# Mutating a minibinder against a DUF3788 family protein

The target was a DUF3788 family protein from Myxococcota.

Target sequence: MNAEHPDAVWREAFTQLRATLGQEGWTVYRSRNGVKARWRWLSVGLKHKPTRDGAPPWRARLRDGFPRYLVTETRADEPLAALGPVIEEARDVARFCDGRLGLVANPSKSWLGHRVWQAVRPVKRRK

Starting binder sequence: SLQRQIKLVVYLQYIAATGLEHNVDVDRVVNSLLDLAKETKGSEELMKKIEEIKNDDSLSDKEKLKKLLEVVAEFKKSFFKKAQQ

Backbone model:
Amino acid sequence: MNAEHPDAVWREAFTQLRATLGQEGWTVYRSRNGVKARWRWLSVGLKHKPTRDGAPPWRARLRDGFPRYLVTETRADEPLAALGPVIEEARDVARFCDGRLGLVANPSKSWLGHRVWQAVRPVKRRK
Amino acid sequence: SLQRQIKLVVYLQYIAATGLEHNVDVDRVVNSLLDLAKETKGSEELMKKIEEIKNDDSLSDKEKLKKLLEVVAEFKKSFFKKAQQ
């Protein structure tokens, strides 16, 4: 662990989350000992969690909301190497589900900085 | 595998929440939920409740979408409670 650069590491991870998930509607924020991106019940987080056996200490997780369920976890010796695969998993969940609902990304920006959804115009049936 | 089952449950809740938020056609939300639920262990009661909501003529489309999210959220709690046993 290098205590001389803890703030710079968190700033870099925060910047990456903003550049990826933050552009896709996730709220990104930083705490003293972590960075997170949240979308509804999903969260992506990065923490430094050394283990006694020298396993890679940077731990990134995709979690499903409350109660917390671990969807995926990656460990690496570098913070962004841990975070990258978890970011892509989060993006894959959104892409898969939006596709099934017939939602398409609209490149026009919205008030929240996420993509404006252009829902398929449904044929409403009264049964 | 357990990891695949966890992902299916994540998909179910995402679909229900996004369907409500964007006022997606109820039939499309129902079909998406049923397609994923039939691959999810322990989902028999969930699928029955989804069909009951679909066929409940006393509910508006928005009320149906809200109830779909509610039953999926309850299934999620039950799923993870059992998986920890």

Nothing here was measured experimentally: all structures and binding effects were computational predictions.

## p.Val24Met

The first binder mutation, p.Val24Met, sent computed binding far below that of the starting design, our initial reference. Val24, in the loop after helix 1, had rested against the target's Leu101. Methionine is also hydrophobic, but longer and more flexible, so it may have fitted that spot poorly. The variant could not be placed reliably on the target, leaving that explanation a guess.

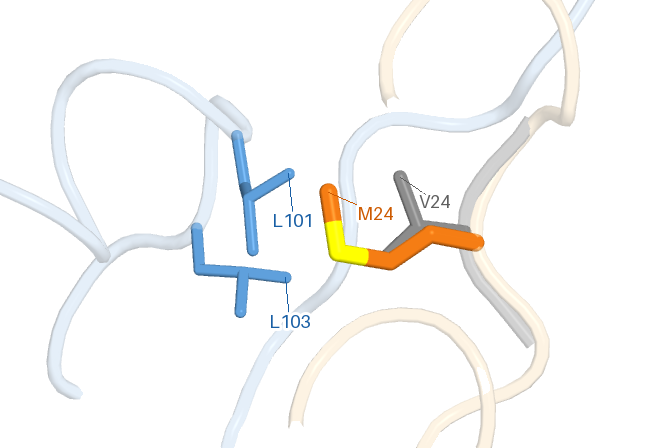
Binder mutation p.Val24Met is overlaid on the reference pose near target Leu101 and Leu103, with the old side chain gray, the new one orange and target residues blue. Only one of the repeated predictions is pictured each time, with dashes for its possible hydrogen bonds; the discussion ignores those that don't recur across predictions.

## p.Leu59Gln

With p.Leu59Gln, predicted binding stayed essentially level. Neither leucine nor glutamine at this loop position made a lasting contact with the target, which probably explains why a polar replacement mattered so little. The mutation was not kept.

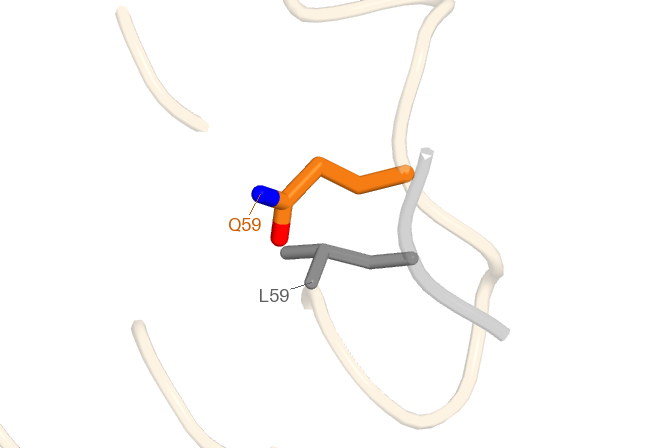
The close-up shows p.Leu59Gln, with no target residue near enough to draw.

## p.Gln13Trp and p.Ala17Glu

The pair p.Gln13Trp and p.Ala17Glu was predicted to bind much worse. In helix 1, Gln13 had touched the target's Trp41, while Ala17 lay against its Arg40 and Trp41. Glutamate might seem a natural partner for that arginine, but both replacements added bulk, and crowding may have outweighed any attraction. No dependable binding arrangement emerged, and neither mutation could be blamed individually.

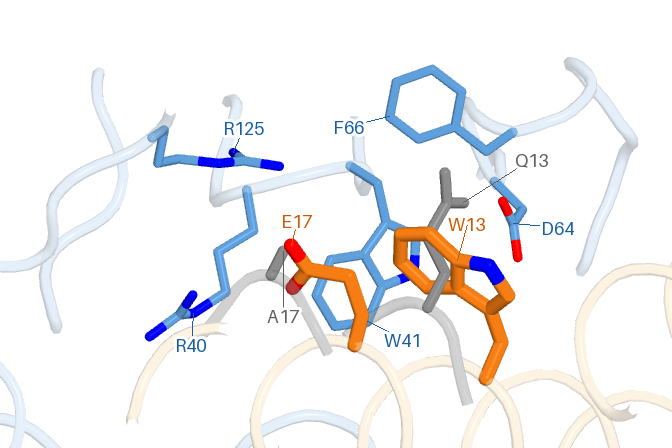
Mutations p.Gln13Trp and p.Ala17Glu appear with target Arg40, Trp41, Asp64 and Phe66.

## p.Lys76Glu

Computed binding fell sharply with p.Lys76Glu. Lys76, in helix 4, had formed a salt bridge with the target's Asp64 and leaned against its Tyr69. The variant's position on the target was uncertain, but reversing the charge plausibly turned an attraction to Asp64 into a repulsion.

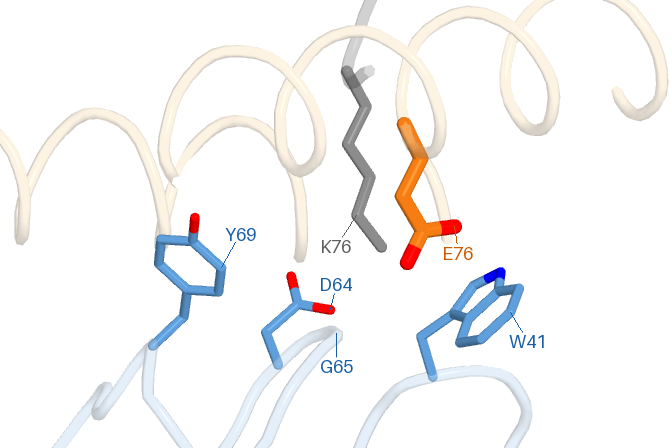
Mutation p.Lys76Glu is shown with target Trp41, Asp64, Gly65 and Tyr69.

## p.His22Tyr and p.Val24Ala

Combining p.His22Tyr with p.Val24Ala gave a far poorer predicted binder. His22, late in helix 1, had touched the target's Leu103 and Trp117, hydrogen-bonding to the latter. Tyrosine needed more room, while alanine offered less surface than valine to the target's Leu101. Either could have hurt, and there was no trustworthy model of the complex to inspect. The starting design remained the reference.

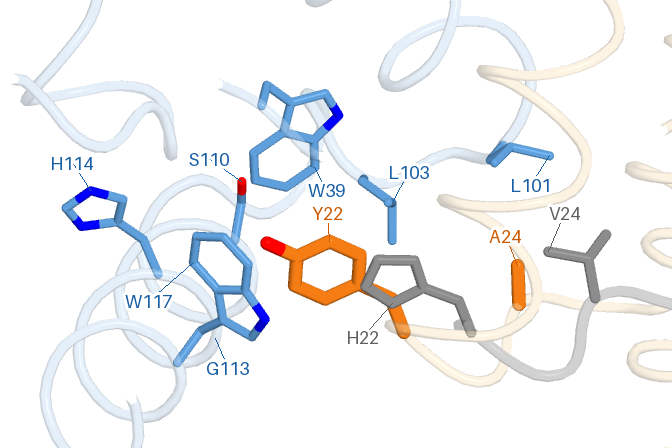
Mutations p.His22Tyr and p.Val24Ala are drawn with target Leu101, Leu103, His114 and Trp117.

## p.Gln13Phe

The mutation p.Gln13Phe was predicted to strengthen binding, and this variant became the reference. Like glutamine, phenylalanine lay against the target's Trp41, but its flat, nonpolar ring probably suited the tryptophan better. Elsewhere, the binder's Tyr14 gained contact with Trp41, and its Gln3 hydrogen-bonded to the backbone of target Val71. So position 13 could accept an aromatic ring, although the earlier tryptophan, never tried alone, remained an open question.

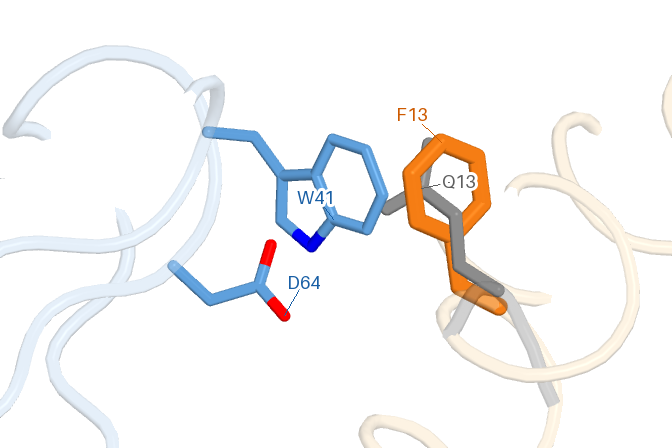
Mutation p.Gln13Phe appears beside target Trp41 and Asp64.

## p.Thr18Ile and p.Lys62Gln

Together, p.Thr18Ile and p.Lys62Gln drove computed binding steeply down. Thr18, in helix 1, had touched the target's Leu101; isoleucine touched both Leu101 and Arg40. Position 62, in helix 4, stayed clear of the target with either side chain. Meanwhile, binder Val10 lost contact with target Val71, and binder Tyr14 lost its packing against target Val93 and Asp98. Helix 1 may have shifted, though this pair could not tell us which mutation was responsible.

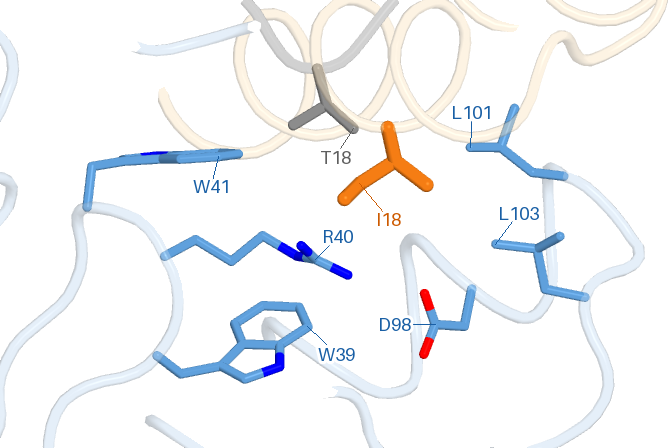
Mutation p.Thr18Ile is shown with target Trp39, Arg40, Trp41 and Leu101.

## p.Leu36Val

The variant carrying p.Leu36Val was predicted to bind far worse. This helix 2 position met the target's Phe96 both before and after the mutation, and the contacts did not explain the loss. Valine is shorter than leucine and less comfortable in a helix, so looser packing or a less stable binder was possible.

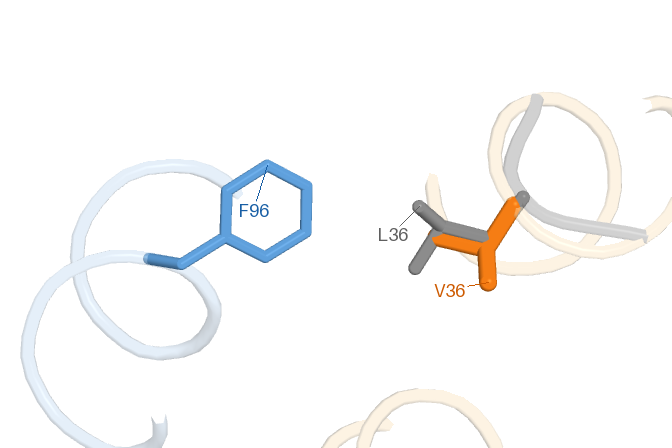
Mutation p.Leu36Val appears beside target Phe96, with the old binder overlaid on the new pose.

## p.Tyr14Arg and p.His22Asp

Introducing p.Tyr14Arg with p.His22Asp greatly weakened predicted binding. Tyr14, in helix 1, had nestled among the target's Trp39, Trp41, Val93, Ala94 and Cys97 and hydrogen-bonded to its Asp98. In this reference, His22 touched target Leu103 and His114. Arginine could in principle pair with Asp98, but it would bring a charge into largely nonpolar surroundings. The complex was too uncertain to interpret, and the two effects could not be separated.

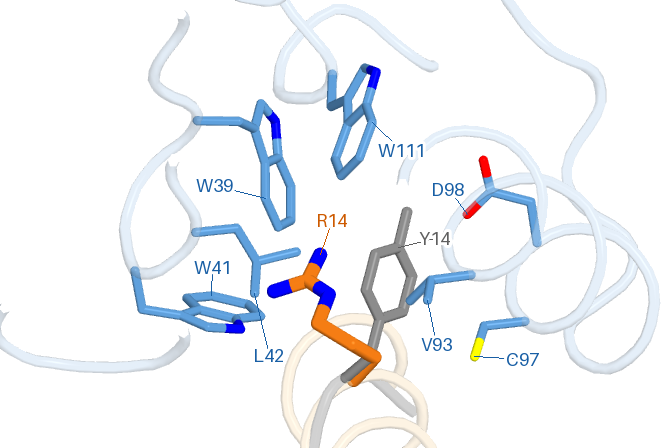
Mutation p.Tyr14Arg is overlaid on the reference pose among target Trp39, Trp41, Cys97 and Asp98.

## p.Glu21Leu and p.Arg28Asn

A large drop in computed binding followed p.Glu21Leu and p.Arg28Asn. Glu21, in helix 1, had formed a salt bridge with the target's Arg40. Arg28, in helix 2, had hydrogen-bonded to the backbone of target Arg100 and lain along Leu101. Leucine could not form the salt bridge, and asparagine may have been too short to replace arginine. No convincing bound structure was found, and either loss might have mattered.

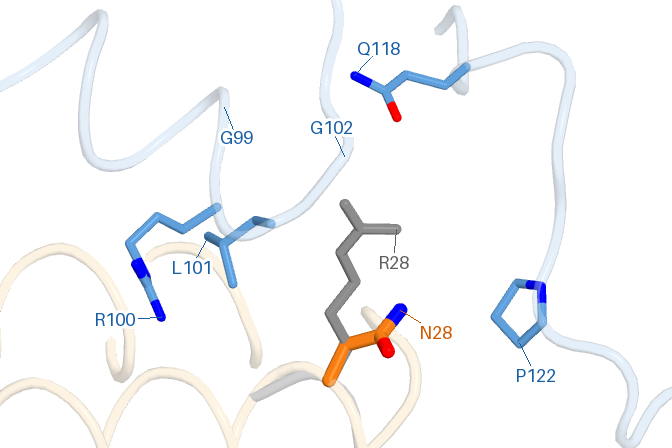
Mutation p.Arg28Asn is overlaid on the reference pose near target Gly99, Arg100, Leu101 and Gly102.

## p.Lys7Arg and p.His22Glu

With p.Lys7Arg and p.His22Glu, computed binding went up, and both were carried into the new reference. Early in helix 1, Arg7 preserved lysine's salt bridge with the target's Glu89 and also reached its Val93. Glu22 kept contact with target Leu103, gave up His114 and formed a salt bridge with Arg40, while binder Glu21 lost its own bridge to that arginine.

The binder's Tyr14 also gained hydrogen bonds to target Trp39 and Arg40, and its Gln3 gained one to target Thr72. Both new side chains seemed well matched to the charges opposite them, but the credit belonged to the pair.

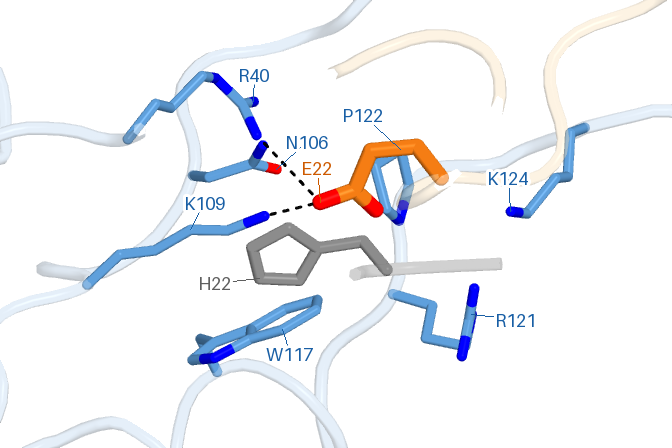
Mutation p.His22Glu is drawn with target Arg40, Asn106 and Lys109.

## p.Thr18Ile and p.Lys62Gln

On this reference, p.Thr18Ile with p.Lys62Gln was again a much poorer predicted binder. Thr18 had lain against the target's Arg40, Trp41 and Leu101. Isoleucine exchanged Trp41 for Trp39 and Leu103, while Gln62 merely grazed target Arg115. The binder's Gln3 and Tyr14 lost their hydrogen bonds to target Thr72 and Trp39, respectively. New nonpolar contacts apparently did not make up for disturbances along helix 1.

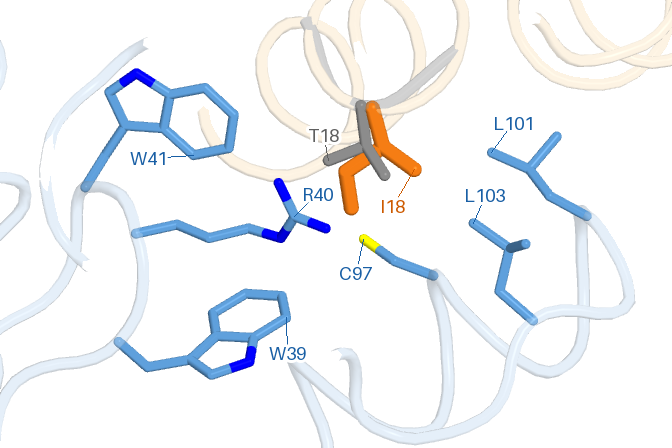
Mutation p.Thr18Ile appears with target Trp39, Arg40, Leu101 and Leu103, the old binder overlaid on the new pose.

## p.Val10Ile and p.Arg28Gln

The combination of p.Val10Ile and p.Arg28Gln was predicted to weaken binding severely. Val10, in helix 1, had touched the target's Asp64 and Val71; isoleucine retained only Val71. Gln28 reproduced arginine's contact with target Leu101 and its hydrogen bonds to the Arg100 and Leu101 backbone, but lacked its charge. Binder Ile6 also lost touch with target Val71. Extra bulk at position 10 may have displaced the helix, although the lost charge could have contributed too.

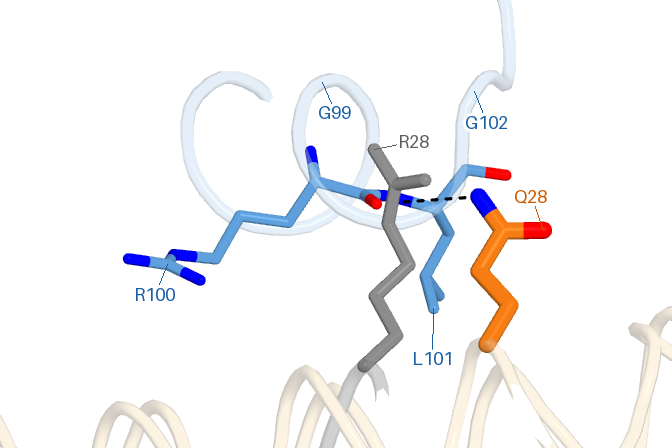
Mutation p.Arg28Gln is shown with target Gly99, Arg100, Leu101 and Gly102.

## p.Thr18Ile

By itself, p.Thr18Ile lowered computed binding a great deal, so it needed no help from p.Lys62Gln to do harm. Isoleucine kept contact with the target's Arg40 and Leu101 and again traded Trp41 for Trp39. The hydrogen bonds from binder Tyr14 to target Trp39 and from binder Gln3 to target Thr72 disappeared once more. This site seemed to prefer threonine's smaller size, its hydroxyl, or both.

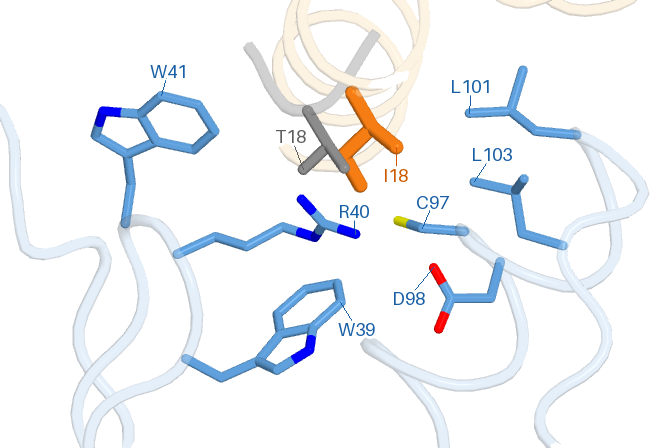
Mutation p.Thr18Ile is drawn among target Trp39, Arg40, Trp41 and Leu101.

## p.Glu22Trp

Predicted binding was far weaker with p.Glu22Trp. Tryptophan still touched the target's Leu103 but could not keep glutamate's salt bridge with Arg40. Binder Glu21 resumed pairing with that arginine, yet this did not rescue the variant, and binder Tyr14 lost its hydrogen bond to target Trp39. The loss of charge, the added bulk, or both probably made tryptophan a poor fit.

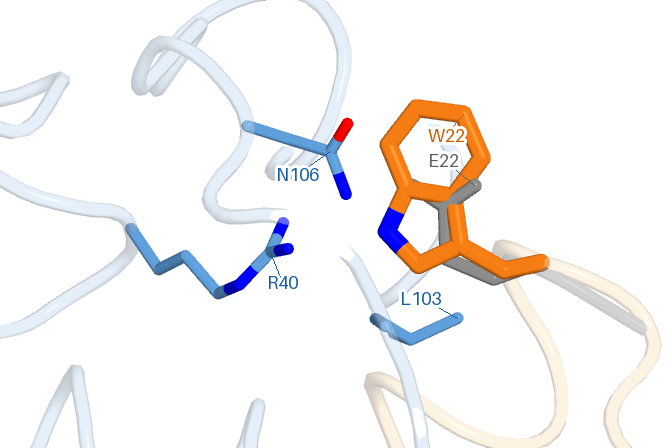
Mutation p.Glu22Trp appears with target Arg40, Leu103 and Asn106, the old binder overlaid on the new pose.

## p.Phe13Asn

The mutation p.Phe13Asn produced a much poorer predicted binder. It removed the ring that had lain against the target's Trp41, and the variant had no well-defined placement. Asparagine is polar, shorter even than the original glutamine and less suited to a helix, so it probably covered the tryptophan poorly.

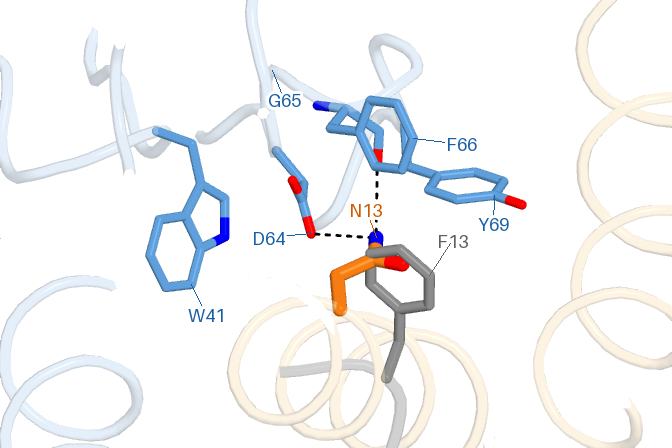
Mutation p.Phe13Asn is shown with target Trp41, Asp64, Phe66 and Tyr69.

## p.Thr18Ile and p.Ser32Gln

Computed binding plunged when p.Thr18Ile was paired with p.Ser32Gln. Thr18 had met the target's Arg40, Trp41 and Leu101, whereas Ser32, in helix 2, only brushed its Arg100. The new contacts could not be established. Since isoleucine had been damaging alone, this result said little about glutamine at position 32.

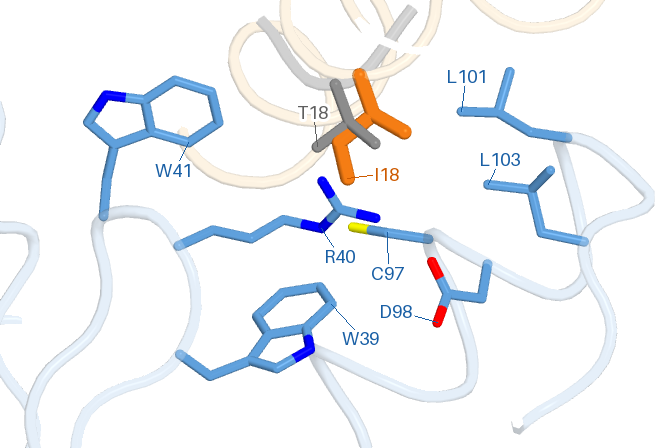
Mutation p.Thr18Ile appears with target Trp39, Arg40, Trp41, Asp98 and Leu101.

## p.Tyr14Phe

Although p.Tyr14Phe removed only a hydroxyl group, it was predicted to bind much worse. Tyrosine had hydrogen-bonded to the target's Trp39, Arg40 and Asp98. Phenylalanine still lay among Trp39, Arg40, Trp41 and Cys97, but those hydrogen bonds were gone, along with contact with Leu42 and Ala94. This suggested that the hydroxyl both satisfied polar partners and held the ring in place.

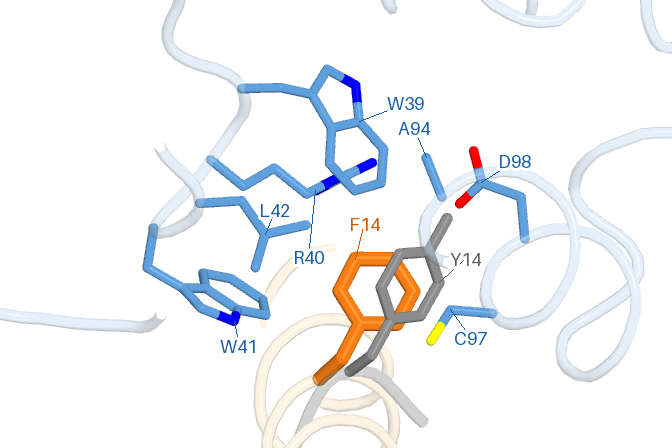
Mutation p.Tyr14Phe is drawn among target Trp39, Arg40, Trp41, Cys97 and Asp98.

## p.Tyr14Gln and p.Ser32Gln

With p.Tyr14Gln and p.Ser32Gln, computed binding went down heavily. Gln14 hydrogen-bonded to the target's Asp64 and Trp41 backbone instead of tyrosine's partners, and no longer reached Ala94 or Asp98. Gln32 gained a hydrogen bond to target Arg100, but binder Asp35 lost its salt bridge to that residue. Given the phenylalanine result, losing tyrosine was the likelier cause, though glutamine was not tested alone at either position.

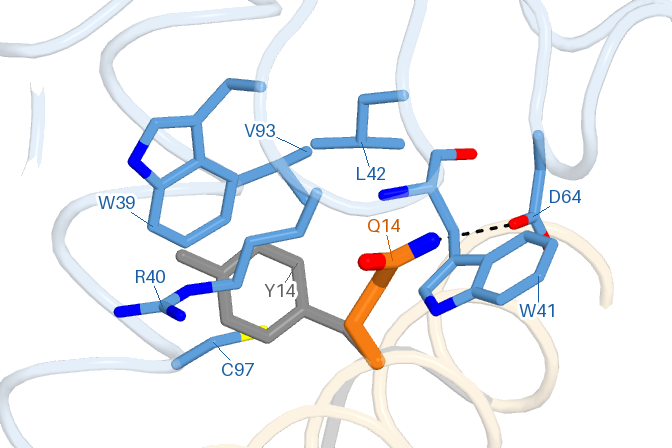
Mutation p.Tyr14Gln is shown with target Trp39, Trp41, Leu42, Asp64 and Cys97.

## The final design

The best design carried p.Lys7Arg, p.Gln13Phe and p.His22Glu. It was predicted to bind far better than the starting design, with a confidently modelled interface.

Final binder sequence: SLQRQIRLVVYLFYIAATGLEENVDVDRVVNSLLDLAKETKGSEELMKKIEEIKNDDSLSDKEKLKKLLEVVAEFKKSFFKKAQQ

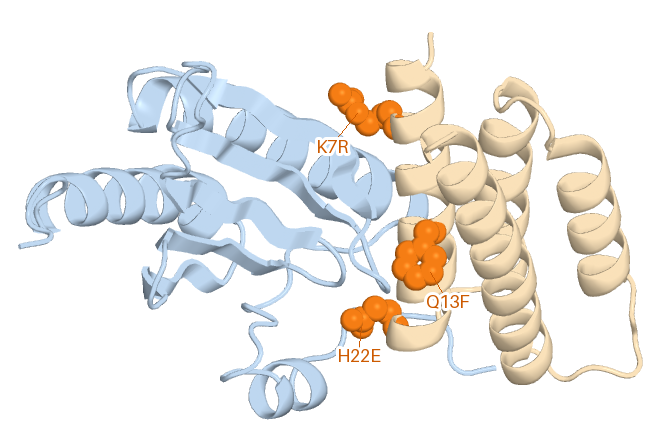
The final complex shows the target in pale blue, the binder in pale orange and the side chains that differ from the start as orange spheres.

## What the target wanted from a binder

The predictions favored an interface carried mainly by binder helix 1. Position 14 called for tyrosine, with a ring to lie against the target's Leu42, Ala94 and Cys97 and a hydroxyl for polar partners such as Asp98. Beside it, phenylalanine at position 13 suited the target's Trp41, and threonine was preferred at position 18.

Nonpolar packing surrounded this center. Binder Ile6 and Val10 met target Val71, Tyr11 and Leu36 met target Phe96, Ile15 and Val24 met target Leu101, and Phe80 met target Tyr69. Not all of these were tested by mutation.

The favored design also matched charges, pairing binder Arg7, Glu22, Asp35 and Lys76 with target Glu89, Arg40, Arg100 and Asp64, respectively. Binder Arg28 added hydrogen bonds to the target backbone.

The predictions argued against reversing the charge at position 76, replacing Tyr14, placing asparagine at 13, or adding hydrophobic bulk at 18, 22 or 24. Even shortening Leu36 to valine was costly. Computed binding seemed to depend on side chains of the right size and polarity, and a new contact was no guarantee of improvement.